Mutating a nanobody against a cupredoxin domain-containing protein

The target was a cupredoxin domain-containing protein from an Anaerolineales bacterium.

Target sequence: MNRRQLWTGLVVACCWLCGCSAPLAARAVSLEVVGTDELRFEPAELTAPAGVTINLTFRNQGNLQHSFALLPEAADINLFTINQENFPGEIDTGQIDGGASFRLAIDSLDPGSYTYICLTPGHAAAGMVGTLLVEGQSR

Starting nanobody, numbered sequentially: QVQLVESGGGLVQAEGSLRLSCLVSGDNFDDYIAGWYRQAPGKQREFVARIFPNGGTNYADSVRGRFTISKDNSKKTLYLQMGSLQPEDTAVYYCRLKGELSYWGQGTQVTVSS

In silico complex, binder last:
Amino acid sequence: MNRRQLWTGLVVACCWLCGCSAPLAARAVSLEVVGTDELRFEPAELTAPAGVTINLTFRNQGNLQHSFALLPEAADINLFTINQENFPGEIDTGQIDGGASFRLAIDSLDPGSYTYICLTPGHAAAGMVGTLLVEGQSR
Amino acid sequence: QVQLVESGGGLVQAEGSLRLSCLVSGDNFDDYIAGWYRQAPGKQREFVARIFPNGGTNYADSVRGRFTISKDNSKKTLYLQMGSLQPEDTAVYYCRLKGELSYWGQGTQVTVSS
């Protein structure tokens, strides 16, 4: 038997069989959140696995402007004064007109509970808030 | 395919000004959240400013009042007017588009000397 052919075959088979050198396929989940003229998100509770991209669709079904903004975990904000200009997080659709939608890719999140709010003045204080529960192991 | 090309970086004295540009190729520029990020040597990339499709803006506290983000949808160009520059503003500046997909430019160096 040719030792070079065995080495070449073992290396090729190991890479193909183990998959240890191949990158993992990017995982993504799709979520939809609707904003309403009742100043509510629908749903107000979401779940996603950790370690995946979240393809969020925010749909404004009402006539009022709304936004979807995801707070960092344990953020200290004032719901009565929060707005687009003073929002401390990076995940924000901006103001979306009634009847419009916006699609936003959210990078993978660590496991935890995240609050999402509308940044239209007064809407979060009126109860336009929701919870995204991210479950599982981050890496 | 969307491509982003930054320009306008360079060497400037402290208290000076620069205007960065980001030319975007591709359709739907005005539908993206457009922004600037920067990375100083040995630091993580950090947010600088963003402008939303409806024209609203948001700034990092470290640049608020000194920098102004703007865009020209007809020219598919994002701008950052930087004033009162300090040595701490030295970094590679990147433009970004965010939406259904996220795109990054290759960066332009800004160096502020005392």

All structures were predicted, and every outcome was computed from the modelled interface rather than measured.

The first mutant changed the binder's Phe52 to Leu and Leu101 to Asp. It ranked far lower than the start and could not be placed reliably on the target. Phe52 had rested against target Gln84, Asp92, Thr93 and Gly94, while Leu101 had no stable contact. Losing the ring was a plausible cause, though it was not isolated.

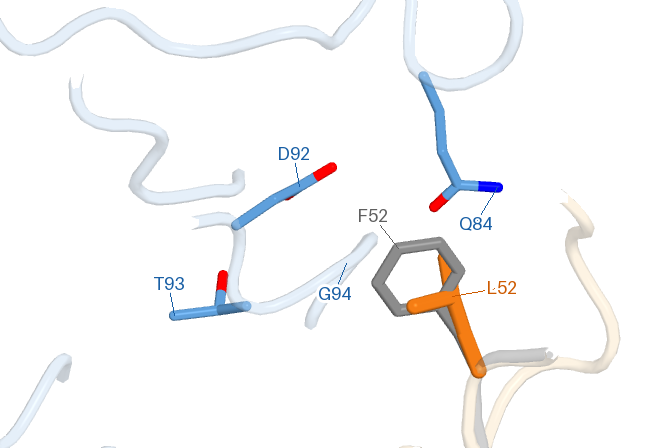
Phe52 to Leu, overlaid on the earlier pose, with the old side chain gray, the new one orange, and target Gln84, Asp92, Thr93 and Gly94 blue. These views use one predicted model apiece and draw its polar contacts as dashes; only those that persist from model to model count as bonds in the text.

Pro53 to Ile raised predicted affinity and became the running best. Proline had only grazed target Phe102, whereas isoleucine packed against it, probably covering the hydrophobic ring better. Binder Arg50 and Lys98 also gained salt bridges to target Glu90.

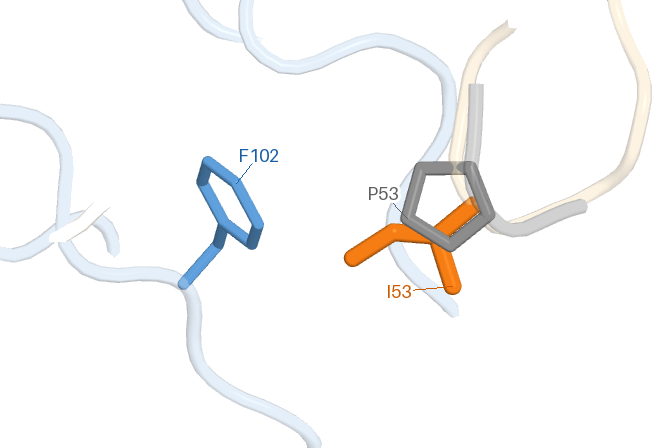
Pro53 to Ile beside target Phe102.

With Asn58 to Tyr and Lys98 to Arg, predicted affinity fell sharply. Asn58 had hydrogen-bonded to the target backbone at Gln84 and Glu85; tyrosine leaned on Glu85 and bonded to the Phe87 backbone instead. Arg98 kept the bond to the backbone of target Glu90 but lost lysine's salt bridge and its contact with target Leu104. Binder Arg64 also lost its bond to the target's Glu85 backbone.

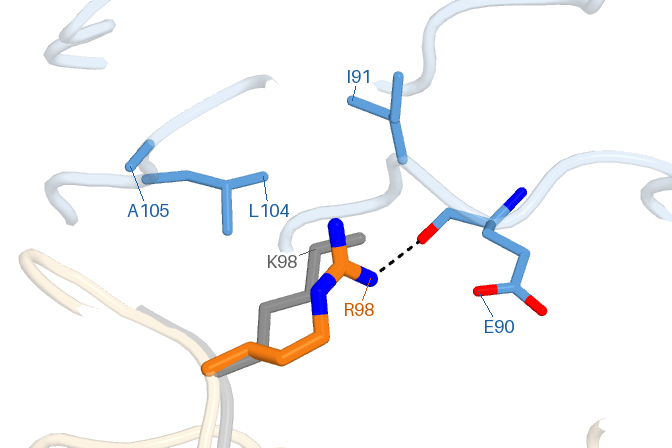
Lys98 to Arg with target Glu90, Ile91, Leu104 and Ala105.

Gly56 to Arg, Arg96 to Leu and Gly99 to Ala together ranked far lower, leaving no dependable pose. Gly56 and Arg96 had made only marginal contacts, but Gly99 had paired backbone to backbone with target Ala105. A side chain there may have disturbed that pairing, although any of the mutations could have been responsible.

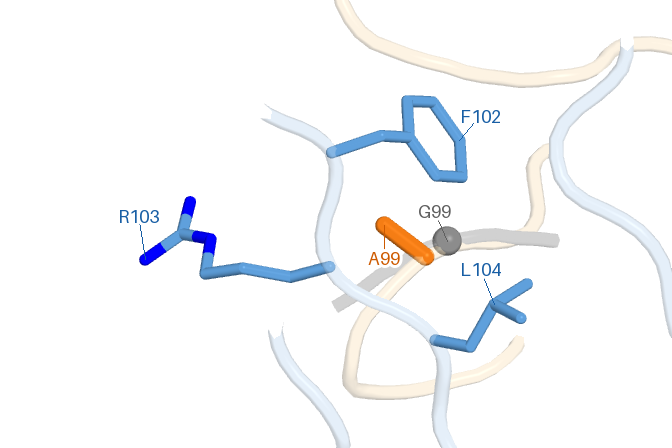
Gly99 to Ala near target Phe102, Arg103 and Leu104.

Gly56 to Ile ranked lower. Isoleucine pressed against target Gln84, which glycine had scarcely reached, but binder Arg64 lost its hydrogen bond to the target's Glu85 backbone. The added bulk may have shifted the fit against this loop.

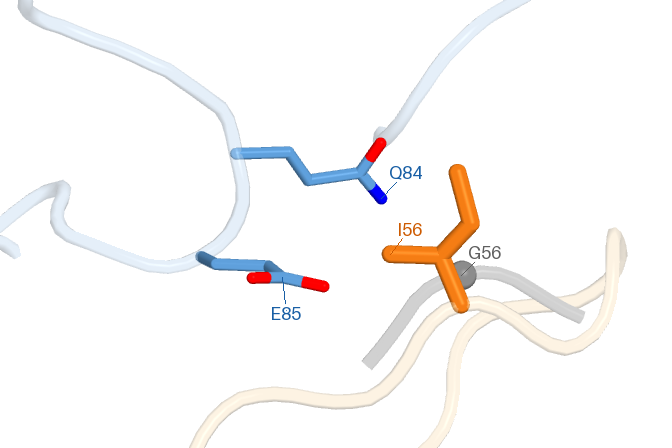
Gly56 to Ile beside target Gln84 and Glu85.

Gly56 to Ala lowered predicted affinity too. Contact with target Gln84 stayed faint, the same Arg64 bond disappeared, and binder Arg50 stopped packing against target Glu90. Even a methyl group seemed to unsettle contacts elsewhere.

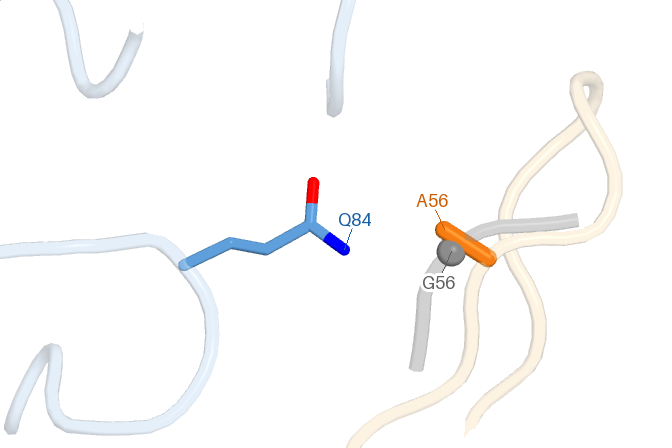
Gly56 to Ala beside target Gln84.

The mutant with Phe52 to Asn and Asn58 to Ser ranked lower. Asn52 hydrogen-bonded to target Asp92 but no longer reached target Gln84, and Ser58 bonded to the target backbone at Phe87 rather than Gln84 and Glu85. Binder Arg50 moved its salt bridge from target Glu90 to Asp92, while binder Arg64 and Lys98 lost their bonds to the target backbone. New packing by binder Phe47 and Asn54 evidently did not compensate.

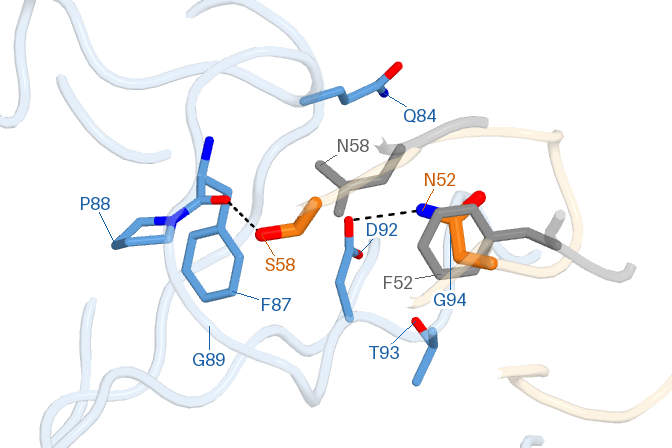
Phe52 to Asn and Asn58 to Ser among target Gln84, Phe87, Asp92, Thr93 and Gly94.

Combining Ile33 to Val, Ile53 to Thr and Asn58 to Asp sent predicted affinity far down and left the pose uncertain. Both isoleucines had lain against target Phe102, with Ile33 also meeting target Thr93. Smaller or more polar side chains may have covered this patch poorly, and Asp58 may have been repelled by target Glu85.

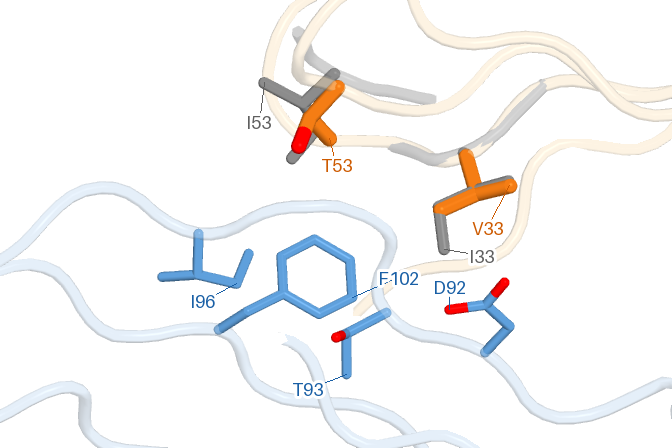
Ile33 to Val and Ile53 to Thr on the earlier pose, near target Thr93, Ile96 and Phe102.

Ile33 to Tyr, Arg50 to Pro and Tyr59 to Leu ranked far below the running best, and no credible complex emerged. Proline could not replace arginine's salt bridge to target Glu90, and tyrosine may have crowded target Thr93 and Phe102. Tyr59 had held no consistent contact.

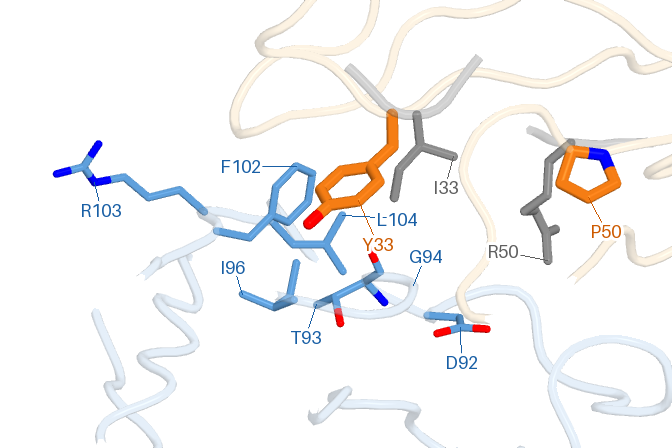
Ile33 to Tyr and Arg50 to Pro on the earlier pose, near target Asp92, Thr93 and Phe102.

Arg50 to Ser caused a large fall in predicted affinity, again without a reliable pose. Short, neutral serine could not reproduce arginine's packing and charge pairing with target Glu90, suggesting that this design depended heavily on them.

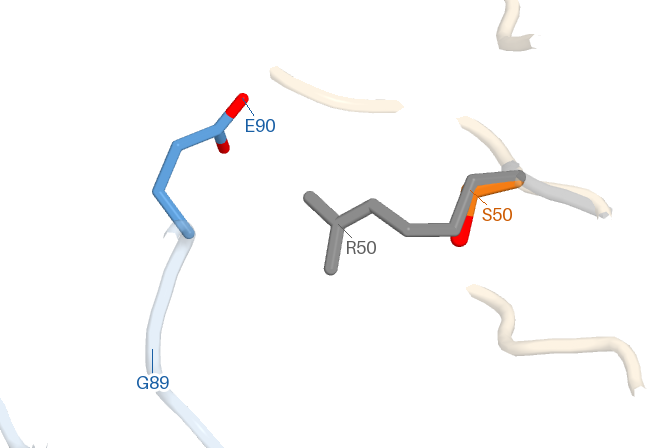
Arg50 to Ser on the earlier pose, beside target Gly89 and Glu90.

Gly56 to Asp with Arg96 to Lys ranked lower. Asp56 only brushed target Gln84 and Gln95, and Lys96 lost arginine's faint contacts with target Glu90 and Asp107. Changes around Glu90 perhaps mattered more: binder Lys98 lost its salt bridge, and binder Arg50 traded packing for a bond to the backbone.

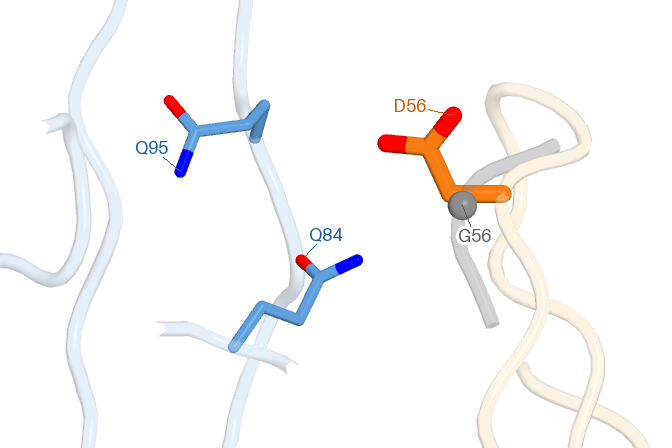
Gly56 to Asp with target Gln84 and Gln95.

Gly56 to Asp with Asn58 to Lys ranked higher, and both joined Ile53 in the running best. Asp56 now hydrogen-bonded to target Gln84, and Lys58 bonded to the target backbone at Gln84 and Phe87. Binder Arg64 exchanged its backbone bond for a salt bridge with target Glu85, though binder Tyr37 and Arg50 lost packing against target Glu90. Lysine plausibly suited this acidic loop, but it was never tested alone.

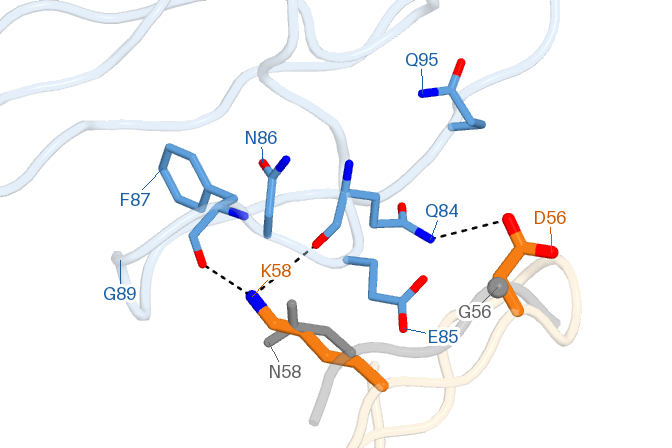
Asn58 to Lys and Gly56 to Asp near target Gln84, Glu85, Phe87 and Gln95.

After Ile53 to Leu, Gly99 to Leu and Glu100 to Thr, predicted affinity fell steeply and the binder had no trustworthy placement. Gly99 and Glu100 had paired with the backbone of a target strand at Ala105 and Arg103, and Glu100 had also formed a salt bridge with that arginine. Disrupting this arrangement was a likely cause, though Leu53 may also have fitted target Phe102 less well.

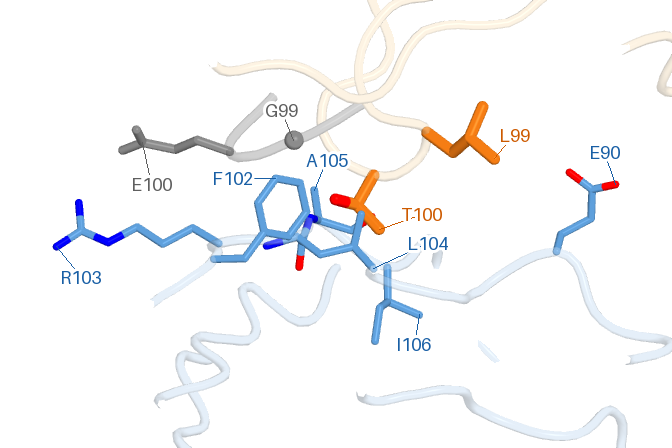
Glu100 to Thr and Gly99 to Leu on the earlier pose, along target Phe102 through Ile106.

Phe52 to Tyr with Lys58 to Leu ranked lower. Tyrosine kept the ring's contacts and added a hydrogen bond to target Asp92. Leucine touched target Glu85, but its side chain could not donate lysine's hydrogen bonds, and binder Arg64 lost its salt bridge. The contacts pointed to position 58 without proving it responsible.

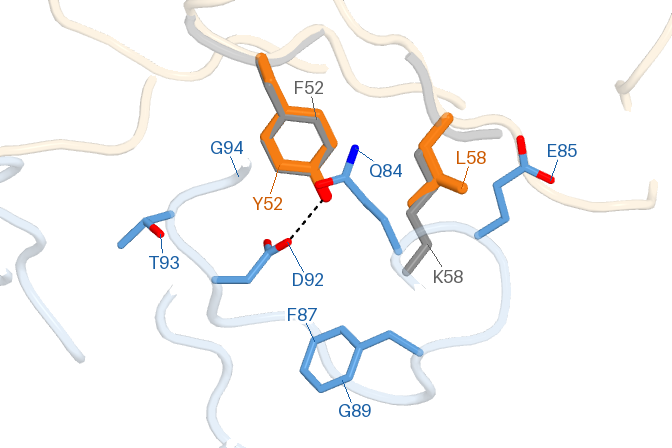
Phe52 to Tyr and Lys58 to Leu with target Gln84, Glu85, Phe87 and Asp92.

With Ile53 to Val, Lys98 to Gln and Ser102 to Asn, predicted affinity rose, and the mutant became the running best. Valine still met target Phe102. Gln98 kept the bond to the target's Glu90 backbone but gave up target Leu104. Where serine had made no lasting contact, Asn102 hydrogen-bonded to target Asp107 and the Ala105 backbone, and binder Tyr37 regained packing against target Glu90. The new bonds may explain the gain, but no mutation was isolated.

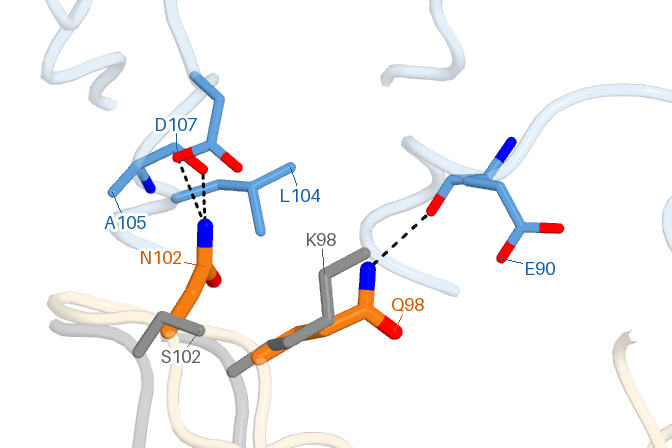
Lys98 to Gln and Ser102 to Asn with target Glu90, Leu104, Ala105 and Asp107.

Arg50 to Ser with Asn102 to Arg ranked lower. Arg102 replaced asparagine's hydrogen bonds with packing against target Ala105 and Asp107 and a salt bridge to the latter. Ser50 lost the salt bridge to target Glu90, binder Tyr37 and Gln98 lost their hydrogen bonds to that residue, and binder Lys58 released the target's Gln84 backbone. This was consistent with the earlier cost of Ser50 alone.

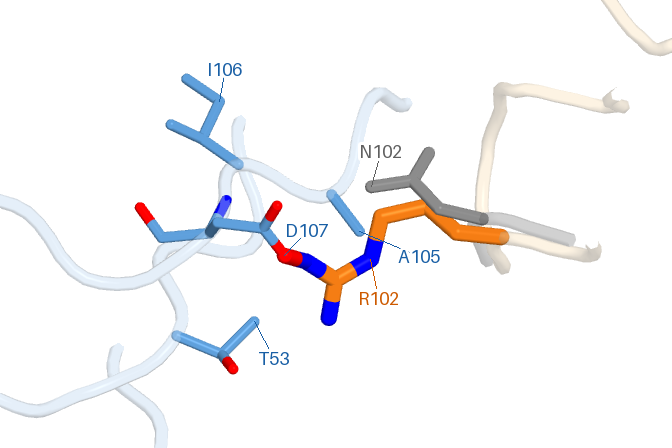
Asn102 to Arg near target Thr53, Ala105, Ile106 and Asp107.

The best design overall carried Pro53 to Val, Gly56 to Asp, Asn58 to Lys, Lys98 to Gln and Ser102 to Asn. It ranked far higher than the start, with a confidently predicted interface.

Final sequence: QVQLVESGGGLVQAEGSLRLSCLVSGDNFDDYIAGWYRQAPGKQREFVARIFVNGDTKYADSVRGRFTISKDNSKKTLYLQMGSLQPEDTAVYYCRLQGELNYWGQGTQVTVSS

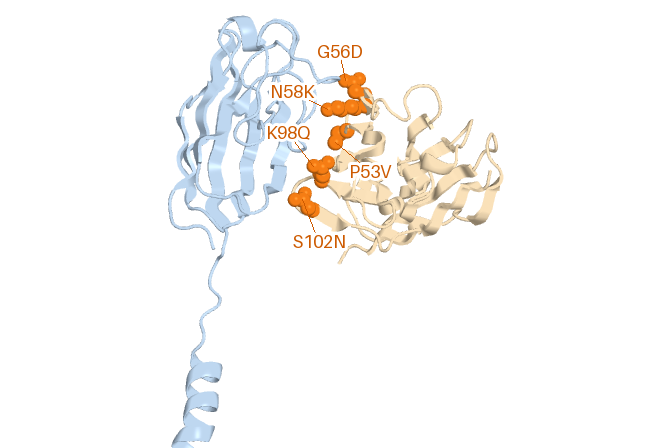
The final complex, with the target pale blue, the binder pale orange and side chains that differ from the start as orange spheres.

The predictions favored a binder that surrounded target Glu90, with arginine at position 50 supplying the charge and Tyr37 and Gln98 the hydrogen bonds. They favored an aromatic ring at binder position 52, over target Gln84 and Asp92 through Gly94, and branched hydrophobic residues at 33 and 53 against target Phe102. The target loop from Gln84 to Phe87 was best matched by binder Lys58 and Arg64, accompanied by Asp56. Along the target strand, binder Gly99 and Glu100 supplied backbone pairing and an acid facing target Arg103, while Asn102 extended the hydrogen bonding to target Asp107.

The clearest changes to avoid were removing binder Arg50 and placing alanine or isoleucine at 56. Less certainly, because these mutations came in combinations, the predictions also disfavored losing the ring at 52, replacing Ile33 or Glu100, adding a side chain at 99, and giving up the bond from 58 to the target's Gln84 backbone.